# Reading an antibody interface on a PqqD family protein, one mutant at a time

The target is a PqqD family protein from an Acidobacteriota bacterium, possibly one domain of a longer chain. The binder is an antibody Fv, a heavy and a light variable domain, each numbered sequentially from its own first residue.

Target: MMAEISVQGHGPSTRRIRQSAQVVSSQLGDAGVLVHLRTNRIFEVNATGLRIWELAGQGRTLAEMEDTLRGEFDVEPARLRTELLDLVSELSREGLLETEGEN

Starting design: VH: QVQLVQSGAEVKKPGASVKVSCKASGYTFEFSEMNWVRQAPGQGLEWMGLIVVYQGDTNYAQKLQGRVTMTTDTSTSTAYMELRSLRSDDTAVYYCARNIKDGTLAYWGQGTLVTVSS VL: DIQMTQSPSSLSASVGDRVTITCKASQNIGKYLGWYQQKPGKAPKRLIYSASTLDSGVPSRFSGSGSGTEFTLTISNLQPEDFATYYCQQANSYPYTFGQGTKLEIK

Predicted starting complex, target first:
Amino acid sequence: MMAEISVQGHGPSTRRIRQSAQVVSSQLGDAGVLVHLRTNRIFEVNATGLRIWELAGQGRTLAEMEDTLRGEFDVEPARLRTELLDLVSELSREGLLETEGEN
Amino acid sequence: QVQLVQSGAEVKKPGASVKVSCKASGYTFEFSEMNWVRQAPGQGLEWMGLIVVYQGDTNYAQKLQGRVTMTTDTSTSTAYMELRSLRSDDTAVYYCARNIKDGTLAYWGQGTLVTVSS
Amino acid sequence: DIQMTQSPSSLSASVGDRVTITCKASQNIGKYLGWYQQKPGKAPKRLIYSASTLDSGVPSRFSGSGSGTEFTLTISNLQPEDFATYYCQQANSYPYTFGQGTKLEIK
């Protein structure tokens, strides 16, 4: 059965995500502010975004981050996933997050 | 500049399978989901399902459960949709599409016509 | 599954007109709704996400509104290039379902 074969060759990414050393962050109420020291760009994040930033500081894979967030927030899984992906993509594009090589 | 480029049109007989590819470029493929949507001639859009690239999880429309398999190859940034046990009412244009901002579909492939002739 | 019902199914209008298309969800989807334009032989193009946020490059004569279960797409000052089929899609929860479409034709 094709589904059986697909399961064998398919698994979560092992690439870890980390904060750029060029970024400083500070908490502002329930939210956060990220400042890229080289570009002088300022990024505001809400409570979920601040939590995503904190988890990235712990060297996690995207799958691990999602699993942790799912346990902490009571939202539709689709909503949580799209918020995570949108923020990670934006922060990576702006140089605030980096991915490490395979373990 | 995000691009999704799909494989070419296919003609199939009932009972066969088809596998459509969608090569992505211009973004970090791993940090994404890939949706598949089809449109029968003269009909509306039908969401078929998606695959979460970094996890491999899939979500399929109920009517297609058991007949569809969505996969990815991150080394080539390519998503695949395979539909088995084809019927004439599977004749449609098949699109891959990437959601951004939310679950709505920001970027679409050019479409792949699959014709199932009885 | 969340059902999305568009109305009207078709509509005739003239260049310069203002038209509205409605979309109703079978349950509360918050603001998680997109609007798409499709011309014959082409892939759909996202116009609006999150119910009311215009996608990049979409003319300001397009606007979206609503939340919960009722949503509208409004096109002001219709242009010749706006005659197309329009779809809504809920993006709150899987499966992401589309409305049946609204064909906007030139009068």

All structures and binding changes here are computed, and no measurement has confirmed them.

In the starting model, the heavy chain covers most of the site. Its Glu30 pairs with target Arg15 and hydrogen-bonds to target Ser13. Phe31 lies among target Ile17, Leu62, Val88 and Thr99, while Tyr54 rests on Leu62, Ala63 and Leu85 and hydrogen-bonds to Glu66. Asp57 and Lys101 form salt bridges with target Arg81 and Asp86. The light chain sets Tyr32 against target Arg79, and Tyr94 and Tyr96 against Ala78.

Each mutant below is compared with the parent sequence, meaning the best design so far.

## Heavy-chain E30Y/G56S with light-chain Y32E/A91Y

Is the target predicted to be bound less tightly after heavy-chain E30Y/G56S and light-chain Y32E/A91Y? In the parent sequence, Glu30 holds target Ser13 and Arg15, and light-chain Tyr32 covers Arg79. Gly56 only grazes His10, and light-chain Ala91 has no steady contact.

Prediction: Yes, far less tightly. The model finds no reliable placement for this mutant, so there are no new contacts to read. Four replacements arrive together, and nothing here shows which of them does the harm. The parent sequence stands.

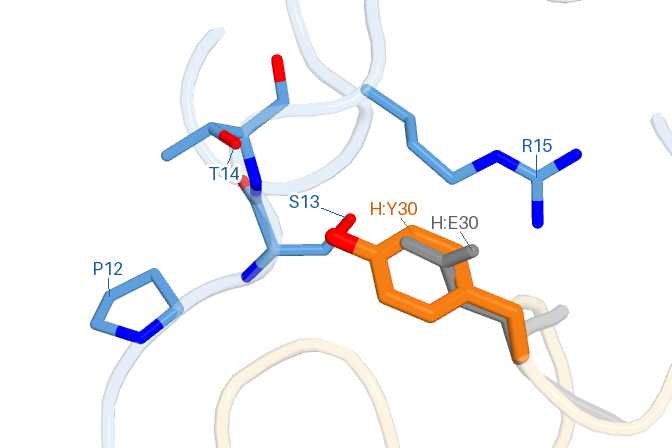
Heavy-chain E30Y, laid onto the earlier design's pose, with the old side chain gray, the new one orange and target Pro12, Ser13, Thr14 and Arg15 blue. Only one of the repeated predictions is pictured each time, with dashes for its possible hydrogen bonds; the text goes by what most predictions agree on, which may be fewer bonds.

## Heavy-chain Q55T with light-chain N92Y

Does heavy-chain Q55T with light-chain N92Y improve predicted binding to the target? Gln55 touches target Ala63 and hydrogen-bonds to Glu66. Light-chain Asn92 merely skims Glu76, Ala78 and Arg79.

Prediction: Yes. Thr55 keeps Ala63 but gives up the Glu66 hydrogen bond, while Tyr92 now lies against Glu76 and Arg79. A broad aromatic side chain plausibly suits Arg79 better than a small amide, though the pair is not separated. Thr55 and light-chain Tyr92 enter the parent sequence.

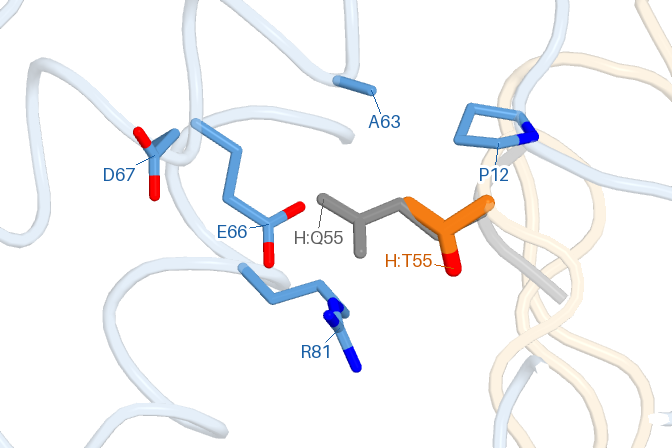
Heavy-chain Q55T near target Pro12, Ala63, Glu66, Asp67 and Arg81.

## Heavy-chain T55F/D102A

For the heavy-chain T55F/D102A variant, in which direction does predicted binding to the target change? Thr55 rests on target Ala63, and Asp102 has only marginal contact with Thr82.

Prediction: Downward; binding deteriorates. Phe55 reaches Leu62, Ala63, Glu66 and Arg81, and Ala102 makes a backbone hydrogen bond to Asp86. Yet the pose shifts, and Tyr54 loses its hydrogen bond to Glu66. The extra nonpolar contact perhaps does not repay that polar loss. The parent sequence is unchanged.

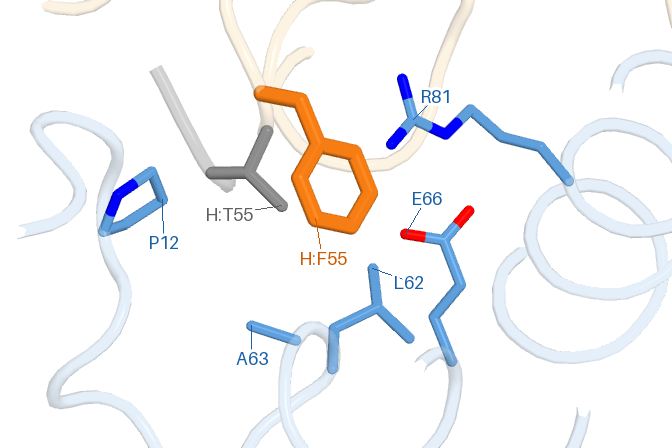
Heavy-chain T55F near target Pro12, Leu62, Ala63, Glu66 and Arg81.

## Heavy-chain E30M with light-chain Y32M/Y92W/Y96F

Should heavy-chain E30M with light-chain Y32M/Y92W/Y96F be considered a predicted downgrade from the parent sequence? Glu30 again bonds to target Ser13 and Arg15. Light-chain Tyr32 covers and hydrogen-bonds to Arg79, Tyr92 touches Glu76 and Arg79, and Tyr96 lies on Ala78.

Prediction: Yes, a severe downgrade. No dependable pose emerges. Met32 has neither the ring nor the hydroxyl that Tyr32 offers Arg79, which may matter, but the four replacements cannot be told apart. The parent sequence stays.

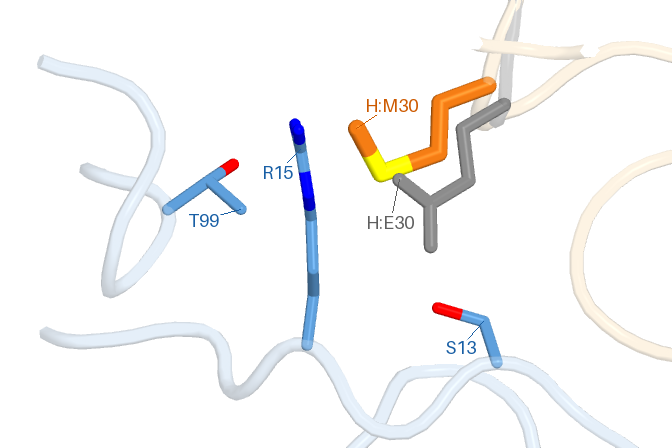
Heavy-chain E30M, laid onto the earlier design's pose, near target Ser13, Arg15 and Thr99.

## Heavy-chain T28I/F31V/I100L with light-chain S93T

Is the target predicted to be bound less tightly after heavy-chain T28I/F31V/I100L and light-chain S93T? Phe31 sits against target Ile17, Leu62, Val88 and Thr99, and light-chain Ser93 against Glu76. Thr28 and Ile100 lack steady contacts.

Prediction: No, more tightly. Val31 now meets Leu62, Leu85, Val88 and Ser89, and light-chain Thr93 adds a hydrogen bond to Glu76. Ile28 and Leu100 only brush Ser92 and Asp86. Val31 stays nonpolar on a largely nonpolar patch, which may help, though no replacement is isolated. All four are carried forward.

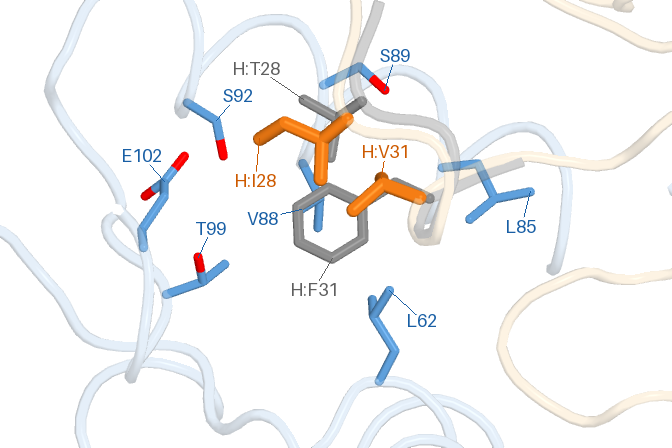
Heavy-chain F31V and T28I near target Leu62, Leu85, Val88, Ser89, Ser92, Thr99 and Glu102.

## Heavy-chain I28T/Y54F with light-chain G30K/Y92H

Does heavy-chain I28T/Y54F with light-chain G30K/Y92H improve predicted binding? Tyr54 touches target Leu62, Ala63, Glu66 and Leu85, with hydrogen bonds to Glu66 and Arg81 and a backbone pairing with Ser13. Light-chain Tyr92 covers Glu76 and Arg79. Ile28 grazes Ser92, and light-chain Gly30 touches nothing steadily.

Prediction: No, it makes binding much worse. Phe54 keeps the backbone pairing but loses the bonds to Glu66 and Arg81, as expected without a hydroxyl. His92 barely reaches Arg79, Thr28 and Lys30 find no steady contact, and the pose moves, with the Lys101 to Asp86 salt bridge lost. The parent sequence stands.

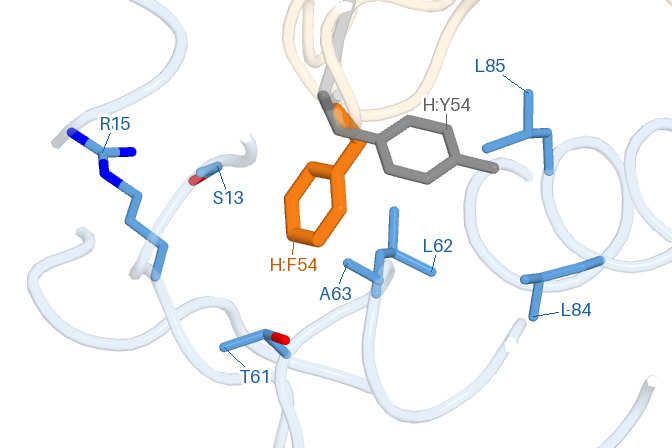
Heavy-chain Y54F near target Ser13, Arg15, Thr61, Leu62, Ala63, Leu84 and Leu85.

## Heavy-chain V31T/V52L/T55S/K101L

For the heavy-chain V31T/V52L/T55S/K101L variant, which way does predicted binding move? Val31 meets target Leu62, Leu85, Val88 and Ser89. Val52 lies against Arg81, Thr55 brushes Gly11, Pro12 and Ala63, and Lys101 forms a salt bridge with Asp86.

Prediction: Downward, by a large margin. The mutant has no trustworthy pose. Leu101 cannot offer Asp86 a positive charge, and Thr31 is more polar than its nonpolar neighbors favor; either could contribute. The parent sequence is kept.

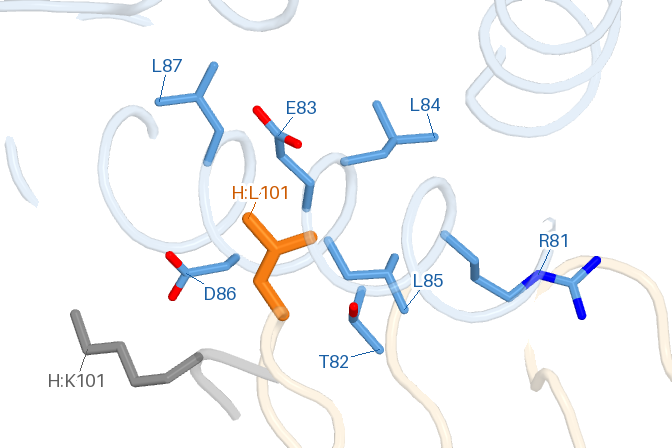
Heavy-chain K101L, laid onto the earlier design's pose, near target Arg81, Thr82, Glu83, Leu84, Leu85, Asp86 and Leu87.

## Heavy-chain Y54R/L100Y/D102E with light-chain Y92D

Is heavy-chain Y54R/L100Y/D102E with light-chain Y92D a predicted downgrade from the parent sequence? Tyr54 supplies its mix of nonpolar contacts and hydrogen bonds, and light-chain Tyr92 covers target Glu76 and Arg79. Leu100 and Asp102 only skim Asp86 and Thr82.

Prediction: Yes, a downgrade. Arg54 gains a salt bridge with Glu66, Asp92 gains one with Arg79, and Tyr100 reaches Asp86, Ser89 and Arg93. Glu102 makes a backbone hydrogen bond to Asp86. Still, Arg54 no longer touches Ala63 or Leu85, and the Lys101 salt bridge disappears. New charge pairs may not replace the lost aromatic contacts. The parent sequence remains.

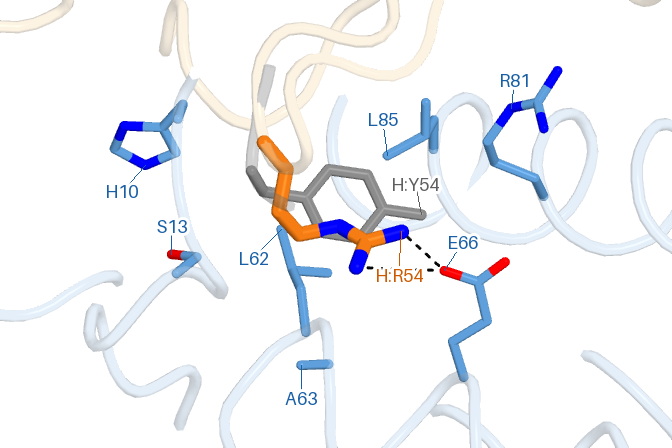
Heavy-chain Y54R near target His10, Ser13, Leu62, Ala63, Glu66, Arg81 and Leu85.

## Heavy-chain R98T/N99S

Is the target predicted to be bound less tightly after heavy-chain R98T/N99S? Both old residues are marginal: Arg98 brushes target Ser89, and Asn99 brushes Thr82.

Prediction: Yes, far less tightly. Thr98 and Ser99 have no steady contacts, the pose shifts, and Lys101 loses its salt bridge with Asp86. That lost charge pair may contribute, but the direct contacts of the replaced residues are too slight to explain so large a drop. The parent sequence stands.

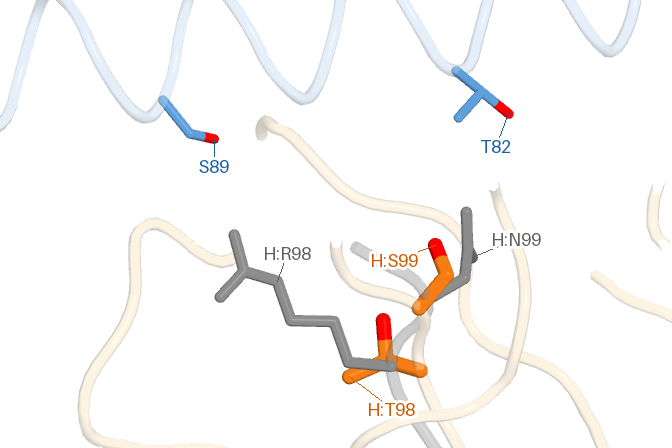
Heavy-chain R98T and N99S near target Thr82 and Ser89.

## Heavy-chain Y54V/N99D with light-chain T93N

Does heavy-chain Y54V/N99D with light-chain T93N improve predicted binding? Tyr54 again bonds to target Glu66 and Arg81 and covers Leu62, Ala63 and Leu85. Asn99 grazes Thr82, and light-chain Thr93 hydrogen-bonds to Glu76.

Prediction: No, it makes binding much worse. No convincing pose is found. Val54 is smaller than Tyr and its side chain cannot hydrogen-bond, a likely handicap here, though the other replacements may share the blame. The parent sequence is retained.

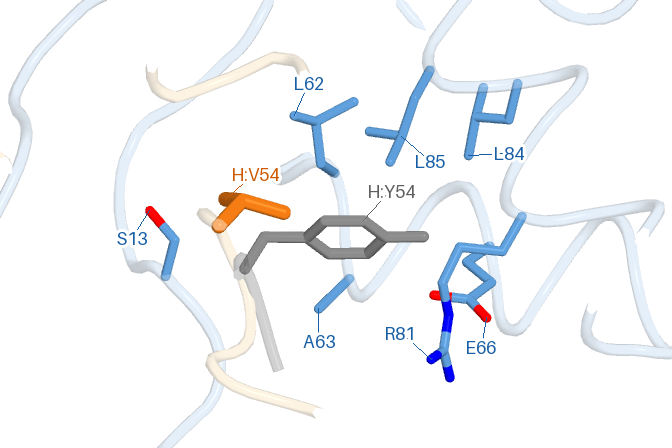
Heavy-chain Y54V near target Ser13, Leu62, Ala63, Glu66, Arg81, Leu84 and Leu85.

## Heavy-chain E30W/L105F with light-chain Y94D

For heavy-chain E30W/L105F with light-chain Y94D, what is the direction of any change in predicted binding? Glu30 pairs with target Arg15 and hydrogen-bonds to Ser13. Light-chain Tyr94 lies on Ala78, and Leu105 has no steady contact.

Prediction: Upward; binding improves. Trp30 spreads over Arg15, Ile17, Leu62, Thr99 and Asn103, and its side chain hydrogen-bonds to the backbone of Gly101. Asp94 barely meets Ala78 and Arg81, and Phe105 touches nothing steadily. Glu33 gains a salt bridge with Arg81, while Lys101 trades its salt bridge for a backbone hydrogen bond to Asp86. Trp30's large aromatic surface may outweigh the lost charge pair, but the replacements are not isolated. All three join the parent sequence.

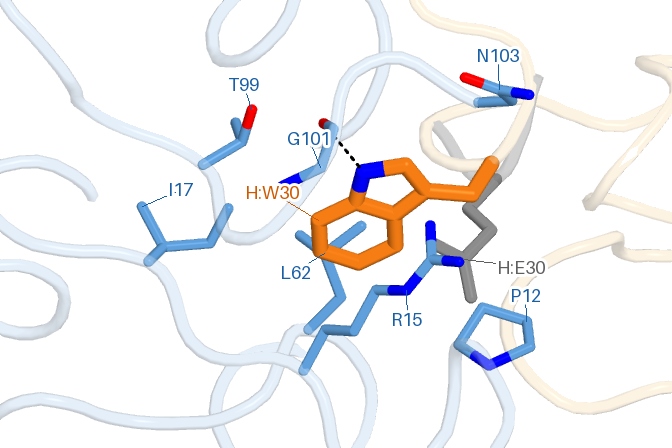
Heavy-chain E30W near target Pro12, Arg15, Ile17, Leu62, Thr99, Gly101 and Asn103.

## Heavy-chain V52D/K101F with light-chain T93H

Should heavy-chain V52D/K101F with light-chain T93H be considered a predicted downgrade? Val52 rests on target Arg81, Lys101 makes a backbone hydrogen bond to Asp86, and light-chain Thr93 hydrogen-bonds to Glu76.

Prediction: Yes, a severe downgrade. The mutant yields no reliable pose, so the contacts cannot explain the fall. Phe101 does remove a positive charge near Asp86, one possible cost among three replacements. The parent sequence stays.

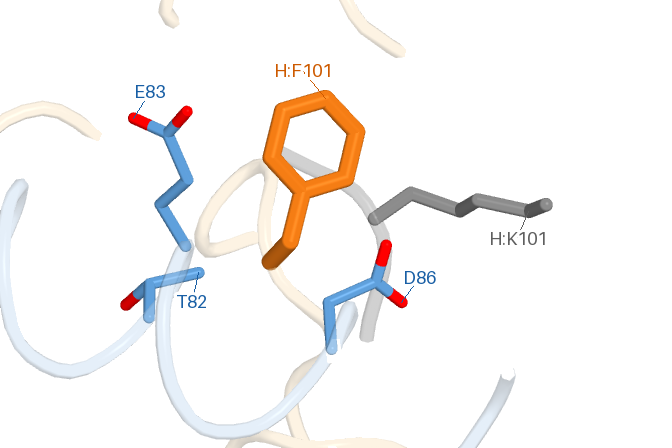
Heavy-chain K101F, laid onto the earlier design's pose, near target Thr82, Glu83 and Asp86.

## Heavy-chain Y54W/D102G with light-chain Y92W/Y96Q

Is the target predicted to be bound less tightly after heavy-chain Y54W/D102G and light-chain Y92W/Y96Q? Tyr54 covers target Leu62, Ala63 and Leu85 and bonds to Glu66. Asp102 makes a backbone hydrogen bond to Arg79, light-chain Tyr92 covers Glu76 and Arg79, and light-chain Tyr96 only brushes its neighbors.

Prediction: No, about equally tightly. Trp54 keeps those contacts and adds Arg81; Trp92 keeps both of its own. Gly102's backbone bonds to Asp86 instead, and Gln96 loses even that light touch. Exchanging one large aromatic for another probably preserves most of the chemistry. With no gain, the parent sequence is unchanged.

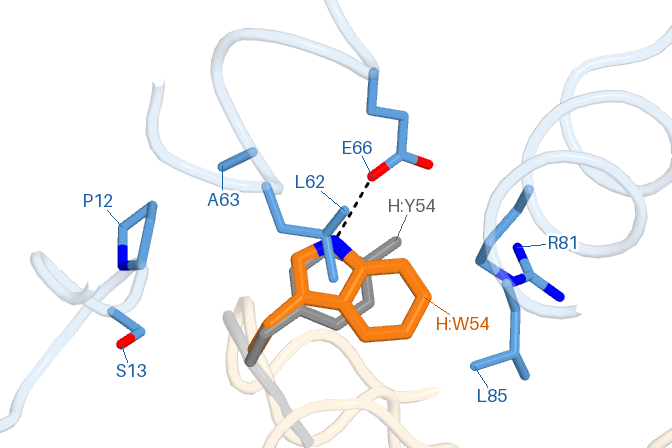
Heavy-chain Y54W near target Pro12, Ser13, Leu62, Ala63, Glu66, Arg81 and Leu85.

## Heavy-chain I28Y/E33W/K101H

Does heavy-chain I28Y/E33W/K101H improve predicted binding to the target? Ile28 now lies against target Thr99 and Glu102, Glu33 forms a salt bridge with Arg81, and Lys101 makes a backbone hydrogen bond to Asp86.

Prediction: No, it makes binding far worse. Tyr28 moves to Ser92, and His101 only grazes Thr82 and Asp86. Trp33 touches Ala78, Arg81, Thr82 and Leu85 but has no charge to pair with Arg81, which may be the costlier loss. The parent sequence stands.

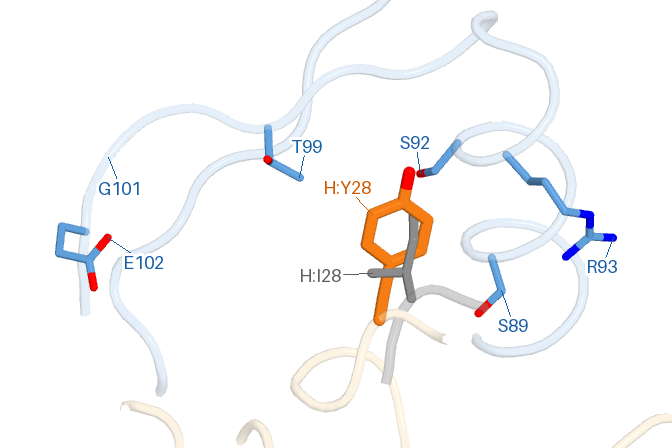
Heavy-chain I28Y near target Ser89, Ser92, Arg93, Thr99, Gly101 and Glu102.

## Heavy-chain F29L/T55Y/G103Q

For the heavy-chain F29L/T55Y/G103Q variant, which way does predicted binding change? Phe29 shares backbone hydrogen bonding with target Glu102 and lies on Asn103. Thr55 skims Ala63, and Gly103 skims Arg79 and Thr82.

Prediction: Downward, and steeply. No firm pose is available. Tyr55 and Gln103 are much bulkier than the residues they replace, so crowding is possible, but the contacts cannot settle it. The parent sequence is kept.

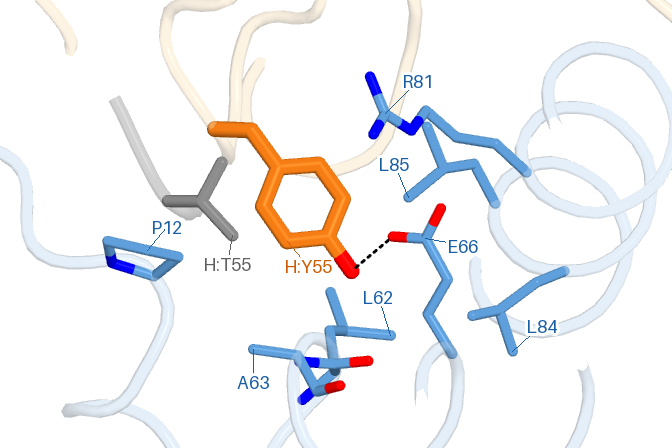
Heavy-chain T55Y near target Pro12, Leu62, Ala63, Glu66, Arg81, Leu84 and Leu85.

## The final design

The best design is the mutant that introduced Trp30, and it is predicted to bind far better than the start. It carries heavy-chain T28I/E30W/F31V/Q55T/I100L/L105F and light-chain N92Y/S93T/Y94D.

Final design: VH: QVQLVQSGAEVKKPGASVKVSCKASGYIFWVSEMNWVRQAPGQGLEWMGLIVVYTGDTNYAQKLQGRVTMTTDTSTSTAYMELRSLRSDDTAVYYCARNLKDGTFAYWGQGTLVTVSS VL: DIQMTQSPSSLSASVGDRVTITCKASQNIGKYLGWYQQKPGKAPKRLIYSASTLDSGVPSRFSGSGSGTEFTLTISNLQPEDFATYYCQQAYTDPYTFGQGTKLEIK

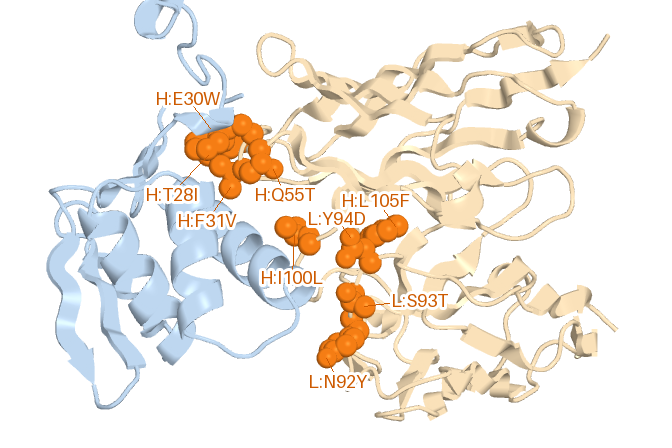
The whole final complex, target pale blue and binder pale orange, with the side chains that differ from the start as orange spheres.

## What this target wants from a binder

The predictions favor a heavy chain that combines nonpolar cover with a few well-placed polar groups. At position 30, Trp accompanies a gain, reaching target Arg15, Ile17, Leu62 and Thr99; Tyr and Met accompany large losses, always within combinations. Position 31 appears to suit a nonpolar residue such as Val, facing Leu62 and Val88.

Position 54 favors a large aromatic that can also hydrogen-bond to Glu66. Tyr and Trp appear to serve about equally, whereas mutants with Phe, Val or Arg fall behind. Position 33 seems best left as Glu, opposite Arg81. At position 55, Thr is the safest choice seen: mutants with Phe, Tyr or Ser all decline, so size alone does not explain the pattern. Lys101 is also best kept, since mutants with Leu, Phe or His there do much worse, even though its salt bridge with Asp86 is absent from the final model.

On the light chain, position 92 favors Tyr against Glu76 and Arg79. Trp holds the same contacts in one mutant that stays level, though it also appears in one that falls sharply; His and Asp appear only in weaker mutants. Thr93 adds a hydrogen bond to Glu76, and Tyr32 is worth keeping over Arg79.

The main things to avoid are stripping polar groups from Tyr54 or Glu33, and assuming that more contact means better binding. Because most replacements were tried together, these remain leanings rather than rules.